Side-chain swaps in an antibody Fv modelled against chorismate mutase

The target was a bacterial chorismate mutase: MKAVRGATVSTGNTENEILDATKELLEKILEVNNIESTKIVSVIFTSTSDVTACFPGKAVREMGFTDISVIDTLAPYIKDDIPLCIRLLLYVNTDTKLNHLYLREAKKLRPDR

The starting Fv, numbered sequentially along each chain, was: VH: QVQLVQSGAEVKKPGSSVKVSCKASGGTPRSISISWVRQAPGQGLEWMGWIIDGNDFINYAQKFQGRVIITADESSNTAYMELNSLKSEDTAVYYCAKLTYYYKDGGKTGYLHALNIWGQGTMVTVSS VL: DIVLTQTPLSLPVSLGDQASISCRSSQSVLHSNGNTNIHWYLQKPGQSPKLLIYKVSNRFSGVPDRFSGSGSGTDFTLKISRVEAEDLGVYFCSQKDEDGRLTFGAGTKLELK

Structure prediction before any mutation:
């Protein structure tokens, strides 16, 4: 079992904007890493406090992923952090190398290589 | 409902380069994910490479490694494929296409991993 | 690289005939994740390819039920129960490997006798 990190930002604090950003992040992680949804064990979301209109984890259910354990958490407050930031840790039942994925303004969170 | 619109046909001399554009409109936000596929006259489809998440993840087919450059400009929602050192064998229609992992239609969820959205194609003719 | 061999390369038919097109892979296309990414496309004259069948046997949205796909291991088949004029064109099988690389069969031209 391996884990992959991801992050993106929402365009605003509405349910549609949060879900669209979260769905894009999940889809791109699965695409880049060639992951079948049936191999996903769990997803932990952590979001900045300004993400209040819905749980990003709702995107998992809307994409039809039925066997995935999902939890939404609050990111720690960090001064000058990226606003409307949605982060995830995805646990995958795989042996392949996984590529971490940082979208939109969240590309600033990408570790130095 | 994403649409892919490609640049117009080009005539090139051997040894030159061509750069084909593929603009995405409608549907999802600015992160660009595009595959490039070509088709020589009367021939089959040949995958050239893909770009995922703008310029962050790029993969080329071995045959084109070193001659093809795939890039994206997220501000204009446009992907590019540049093919260098053109030969007459490079005469083909060049397609951009979007790989779709997930779609939802009439309450059903489909897990594709397939190229379901294609541009109109760009004819590139390489002749003396 | 996985090679896909289509047979026949040309398939002359009369309207109303049943048609059957074979796609054979040089090695198993059963993904380590249990998925088989064999897809079928139709390209009509002067048009871009269009997706017909994904993951061996699933009809894409709007594809008539006269199209069916089957197969496993290295042998895959597309069937058309009653050929209509709109079905004429070139059919391609494709695969996506575990590294996300794509290959296509050479195509089968479905044409009138």
């Amino acid at each position: 079992m391996k884990a992959v990190r991801g992050a993106t930002v929402s365009t605003g604090n509405t349910e549609n904007e949060i879900l669209d950003a979260t769905k894009e992040l999940l889809e791109k992680i699965l695409e880049v890493n060639n992951i079948e949804s049936t191999k996903i064990v769990s997803v932990i979301f952590t979001s900045t406090s300004d993400v209040t209109a819905c749980f990003p984890g709702k995107a998992v259910r809307e994409m039809g992923f039925t066997d995935i354990s999902v939890i939404d958490t609050l990111a720690p407050y960090i001064k000058d952090d990226i606003p409307l930031c949605i982060r995830l840790l995805l646990y995958v039942n795989t042996d392949t190398k996984l590529n971490h994925l940082y979208l939109r303004e969240a590309k600033k969170l990408r570790p130095d290589r | 409902q994403v649409q892919l619109v490609q640049s117009g046909a080009e005539v090139k001399k051997p040894g030159s380069s061509v750069k084909v554009s593929c603009k995405a409109s409608g549907g999802t936000p600015r992160s660009i994910s595009i595959s490039w596929v070509r088709q020589a006259p009367g021939q089959g489809l040949e995958w050239m490479g893909w770009i995922i998440d703008g310029n962050d993840f790029i993969n080329y087919a071995q045959k084109f490694q070193g001659r093809v450059i795939i890039t994206a400009d997220e501000s204009s929602n446009t992907a590019y494929m540049e093919l260098n050192s053109l030969k007459s064998e490079d005469t083909a229609v060049y397609y951009c296409a979007k790989l779709t992992y997930y779609y939802k239609d009439g309450g059903k969820t489909g897990y594709l991993h397939a190229l379901n959205i294609w541009g109109q194609g760009t004819m590139v003719t390489v002749s003396s | 690289d996985i090679v896909l061999t289509q047979t026949p390369l040309s398939l002359p038919v009369s309207l109303g005939d049943q048609a059957s097109i074979s796609c054979r892979s040089s090695q198993s296309v059963l993904h380590s994740n249990g998925n088989t990414n064999i897809h079928w496309y139709l390209q009509k004259p002067g048009q871009s390819p269009k997706l017909l069948i994904y993951k061996v046997s699933n009809r894409f949205s709007g594809v008539p039920d006269r199209f069916s796909g089957s197969g496993s291991g290295t042998d895959f088949t597309l069937k058309i129960s009653r050929v209509e004029a709109e079905d004429l064109g070139v059919y391609f099988c494709s695969q996506k490997d575990e590294d996300g690389r794509l290959t296509f069969g050479a195509g089968t031209k479905l044409e009138l006798k």

All structures and outcomes here were computed, not measured, with each effect judged from a prediction of the interface.

The first variant carried heavy-chain Pro29→Asp in CDR-H1, where the proline had no steady contact with the target. The modelled interaction got stronger, and this variant became the template. Asp29 formed a salt bridge with target Lys28 and lay against Glu24, while neighbouring heavy-chain Thr28 and Arg30 gained contacts too. The bridge, perhaps helped by a backbone freed from proline's ring, apparently outweighed the nearby negative charges of target Glu24 and Glu27.

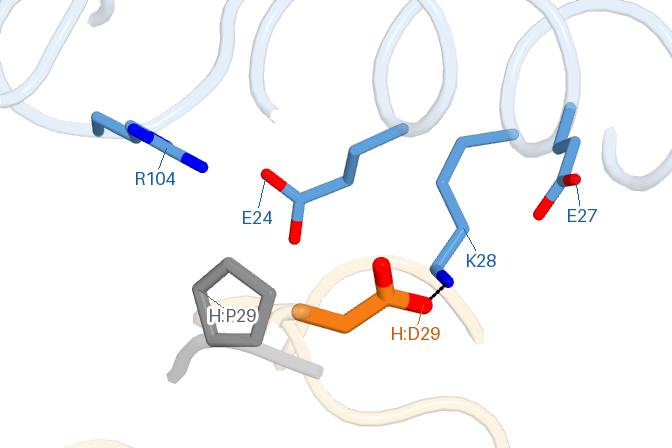
Heavy-chain Pro29→Asp with target Glu24, Glu27, Lys28 and Arg104, showing the old side chain in gray, the new one in orange and the target's residues in blue. In every panel, a dashed line is a polar contact in that particular model; some don't hold up in repeat predictions, and the text doesn't count them.

Next door, heavy-chain Thr28→Asn replaced a residue that rested against Asp20 in a target helix. This weakened the modelled interaction, so threonine stayed. Asparagine touched the same aspartate, leaving the difference unexplained by contacts.

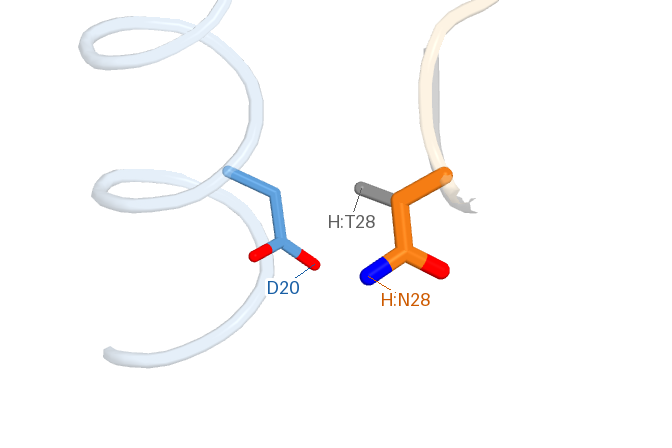
Heavy-chain Thr28→Asn beside target Asp20.

In CDR-H3, heavy-chain His113→Val exchanged a ring that leaned on Glu36 in a target loop. The modelled interaction came out weaker, and the swap was dropped. Valine made no lasting contact, and heavy-chain Tyr111 lost its hydrogen bond to the backbone of target Gly64. A short, nonpolar side chain probably had little to offer the glutamate.

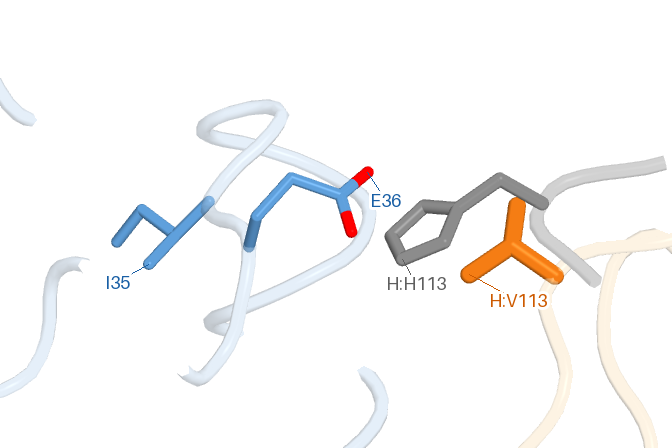
Heavy-chain His113→Val with target Ile35 and Glu36.

Heavy-chain Phe57→Gln altered a CDR-H2 residue that sat against target Val32, Asn99 and Leu101. The modelled interaction became far weaker, and phenylalanine was retained. The variant could not be placed confidently on the target, so no new contacts could be assigned. Most likely a flexible, polar amide could not replace the ring on this largely hydrophobic patch.

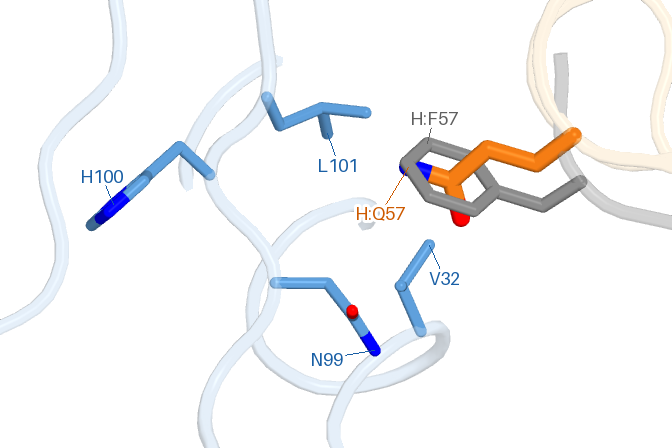
Heavy-chain Phe57→Gln with target Val32, Asn99, His100 and Leu101.

Heavy-chain Tyr102→Arg changed a CDR-H3 tyrosine that hydrogen-bonded to target Glu27 and lay against both that residue and Met63. A much weaker modelled interaction followed, leaving the template as it was. Arginine formed a salt bridge with Glu27 but gave up Met63, and heavy-chain Tyr101 came away from target Leu30. The new charge pair seemingly could not repay the lost hydrophobic packing.

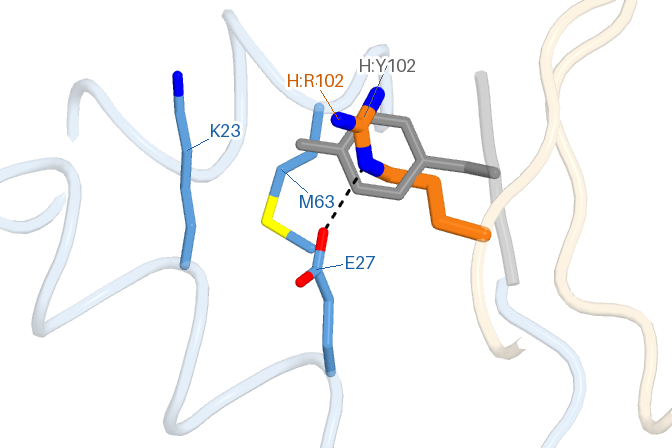
Heavy-chain Tyr102→Arg with target Lys23, Glu27 and Met63.

Another variant, heavy-chain His113→Arg, returned to the histidine touching target Glu36. Here the modelled interaction strengthened, and the template took on the swap. Arginine made a salt bridge with Glu36 and a hydrogen bond to target Asn34. Taken with the valine result, this suggested that the position rewards length and polarity, with a positive charge well suited to the acidic loop.

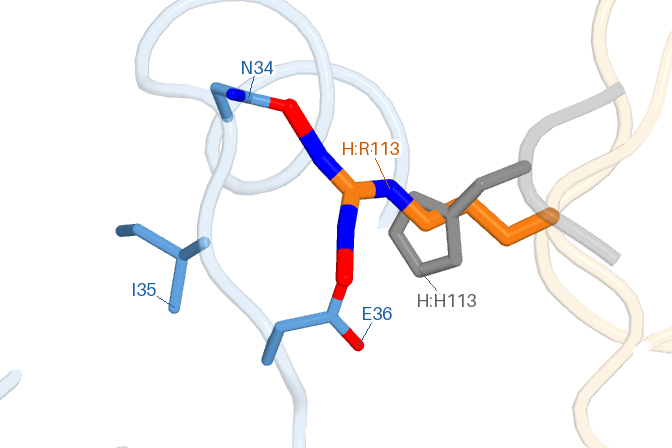
Heavy-chain His113→Arg with target Asn34, Ile35 and Glu36.

Heavy-chain Leu99→Ser shortened a CDR-H3 side chain that packed against Glu31 in a target helix. The modelled interaction got weaker, and leucine was kept. Serine had no consistent contact, and the salt bridge from heavy-chain Asp29 to target Lys28 disappeared. Leucine's bulk probably helped seat the Fv on the helix, since even a glutamate offers nonpolar carbons to pack against.

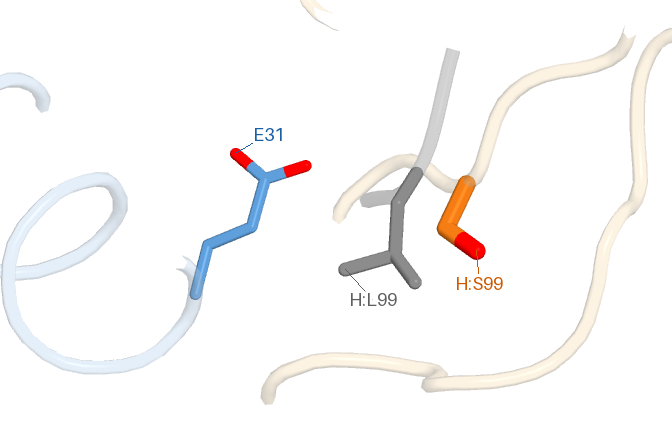
Heavy-chain Leu99→Ser beside target Glu31.

Back in CDR-H2, heavy-chain Gly54→Asn added a side chain where glycine only grazed target Leu101, Tyr102, Leu103 and Lys107. The result was a stronger modelled interaction and a new template. Asn54 itself made no steady contact, but heavy-chain Tyr101 and Tyr111 gained hydrogen bonds to the backbone of target Ser37 and Met63, respectively. Other contacts were lost, so the cause was unclear and may have been an indirect shift in loop shape or pose.

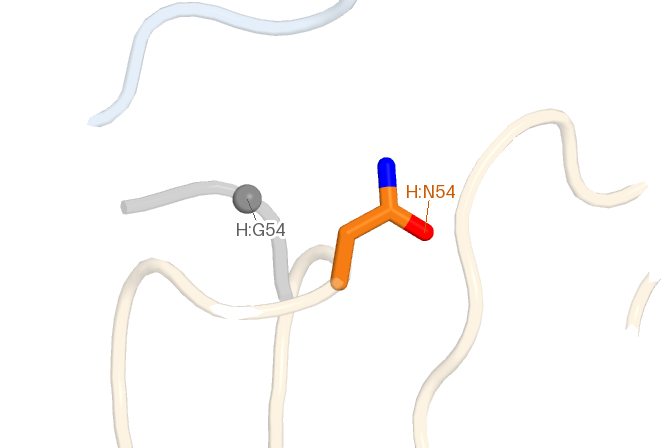
Heavy-chain Gly54→Asn, with the old binder laid onto the new pose and no target residue near enough to draw.

Heavy-chain Arg30→Gly removed a CDR-H1 side chain that bridged to target Glu105, hydrogen-bonded to the backbone of Val9 and lay along Arg104, despite their shared charge. Its own backbone also bonded to target Glu24 and Arg104. The modelled interaction weakened, so arginine remained. Glycine merely brushed target Glu24 and Lys28, and heavy-chain Thr28 and Asp29 lost packing as well. The arginine had probably anchored this whole stretch of loop.

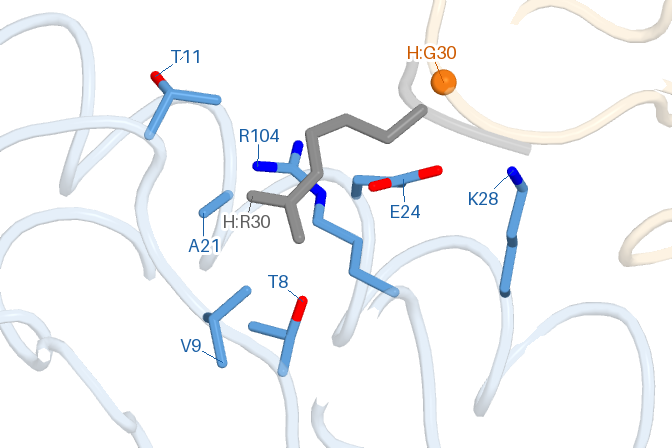
Heavy-chain Arg30→Gly with target Thr8, Val9, Thr11, Ala21, Glu24, Lys28 and Arg104.

The adjacent swap, heavy-chain Ser31→Asp, replaced a serine that hydrogen-bonded to target Lys28 through its side chain and to Glu24 and Lys28 through its backbone. The modelled interaction was far weaker, and the variant was set aside. Aspartate gained a salt bridge with Lys28, but those hydrogen bonds vanished and its charge sat close to Glu24. With heavy-chain Asp29 already nearby, another carboxylate may have crowded too much negative charge together.

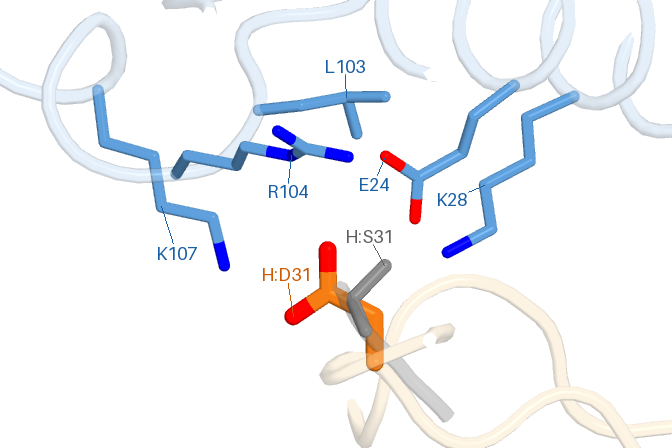
Heavy-chain Ser31→Asp with target Glu24, Lys28, Leu103, Arg104 and Lys107.

Light-chain Asn33→Tyr, in CDR-L1, changed a residue that hydrogen-bonded to target Thr38. The modelled interaction stayed about the same, and the template kept asparagine. Tyrosine bonded to target Asn34 instead and rested on Glu36, apparently an even trade.

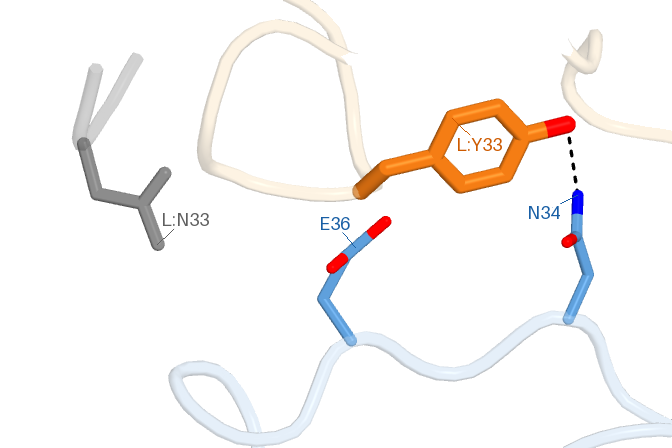
Light-chain Asn33→Tyr with target Asn34 and Glu36, the old binder laid onto the new pose.

Heavy-chain Tyr101→Trp enlarged a CDR-H3 ring that touched target Leu30, Glu31, Ser37 and Phe65 and hydrogen-bonded to the Ser37 backbone. There was little change in the modelled interaction, and the swap was not adopted. Tryptophan kept Leu30 and Glu31 and reached target Glu27, but let go of Ser37 and Phe65. Its broader surface perhaps made up for the missing hydroxyl.

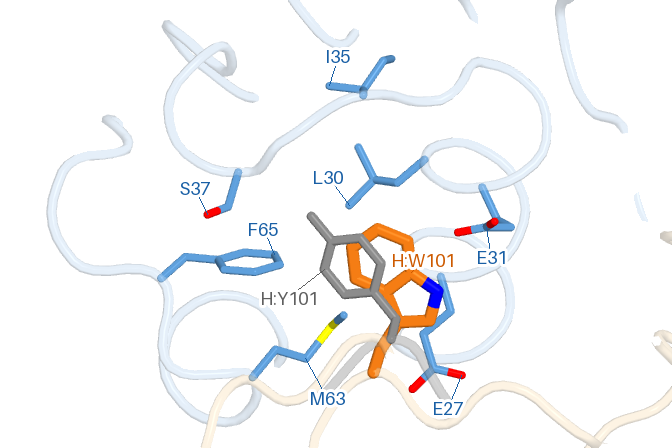
Heavy-chain Tyr101→Trp with target Glu27, Leu30, Glu31, Ile35, Ser37, Met63 and Phe65.

Heavy-chain Asp53→Ala trimmed a CDR-H2 residue that formed a salt bridge with target Lys107 and pressed against Leu101 and Leu103 on a strand. The modelled interaction grew stronger, and alanine entered the template. It only skimmed the leucines, while heavy-chain Ser33 gained packing with target Lys28. The contacts gave no clear explanation, though holding a carboxylate against hydrophobic residues may have cost more than the bridge returned.

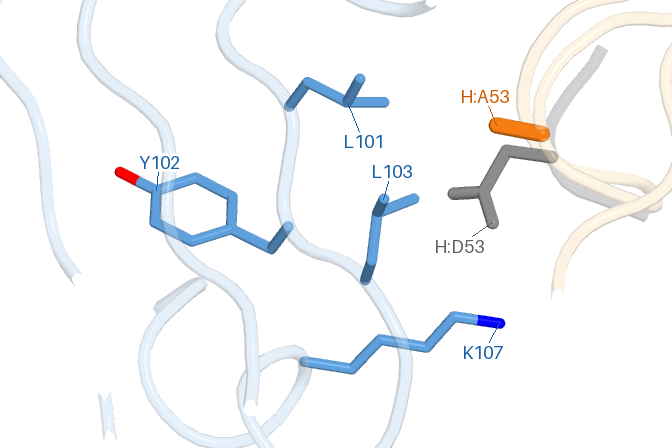
Heavy-chain Asp53→Ala with target Leu101, Tyr102, Leu103 and Lys107.

Heavy-chain Thr109→Asn swapped a CDR-H3 residue lying against Gly64 in a target loop. With it the modelled interaction got weaker, so threonine was retained. Asparagine found no steady partner, and heavy-chain Tyr101 and Lys104 lost their hydrogen bonds to the target's backbone. The branched threonine may have helped hold CDR-H3 in position.

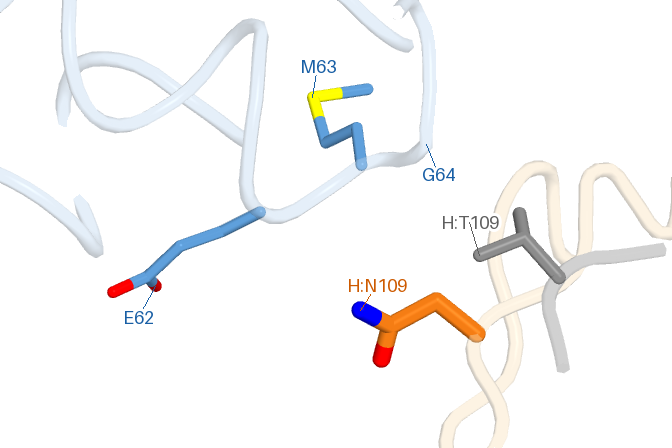
Heavy-chain Thr109→Asn with target Glu62, Met63 and Gly64.

The best design overall combined heavy-chain Pro29→Asp, Asp53→Ala, Gly54→Asn and His113→Arg with the original light chain. Its interface was predicted with confidence, and its modelled interaction was far stronger than at the start.

Its sequence was: VH: QVQLVQSGAEVKKPGSSVKVSCKASGGTDRSISISWVRQAPGQGLEWMGWIIANNDFINYAQKFQGRVIITADESSNTAYMELNSLKSEDTAVYYCAKLTYYYKDGGKTGYLRALNIWGQGTMVTVSS VL: DIVLTQTPLSLPVSLGDQASISCRSSQSVLHSNGNTNIHWYLQKPGQSPKLLIYKVSNRFSGVPDRFSGSGSGTDFTLKISRVEAEDLGVYFCSQKDEDGRLTFGAGTKLELK

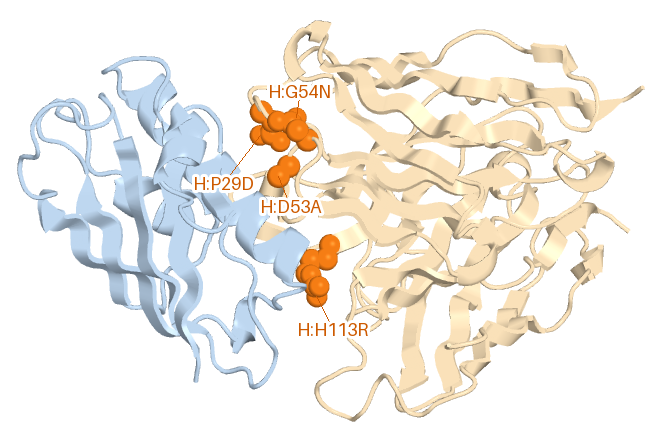
The whole final complex, with the target in pale blue, the binder in pale orange and the side chains that differ from the start as orange spheres.

For this target, the predictions favored aromatic rings at heavy-chain 57, over target Val32 and Leu101, and at heavy-chain 102, against Met63. Heavy-chain 101 accepted tyrosine or tryptophan over target Leu30, and leucine suited heavy-chain 99 beside Glu31. Charge was favored at particular places: aspartate at heavy-chain 29 facing target Lys28, arginine at heavy-chain 30 reaching the loops around Thr11 and Arg104, and arginine at heavy-chain 113 facing Asn34 and Glu36. Elsewhere on the heavy chain, the preferences were a neutral serine at 31, threonine at 28 and 109, alanine at 53 beside the target's leucines, and asparagine at 54. Light-chain 33 tolerated either residue tried.

The predictions argued against stripping down the side chains at heavy-chain 30, 99 and 113, making heavy-chain 57 polar, or placing an acid at heavy-chain 31 next to target Glu24. They also warned against prizing a salt bridge for its own sake, since the modelled interaction became far weaker when one came at the expense of aromatic packing or established hydrogen bonds.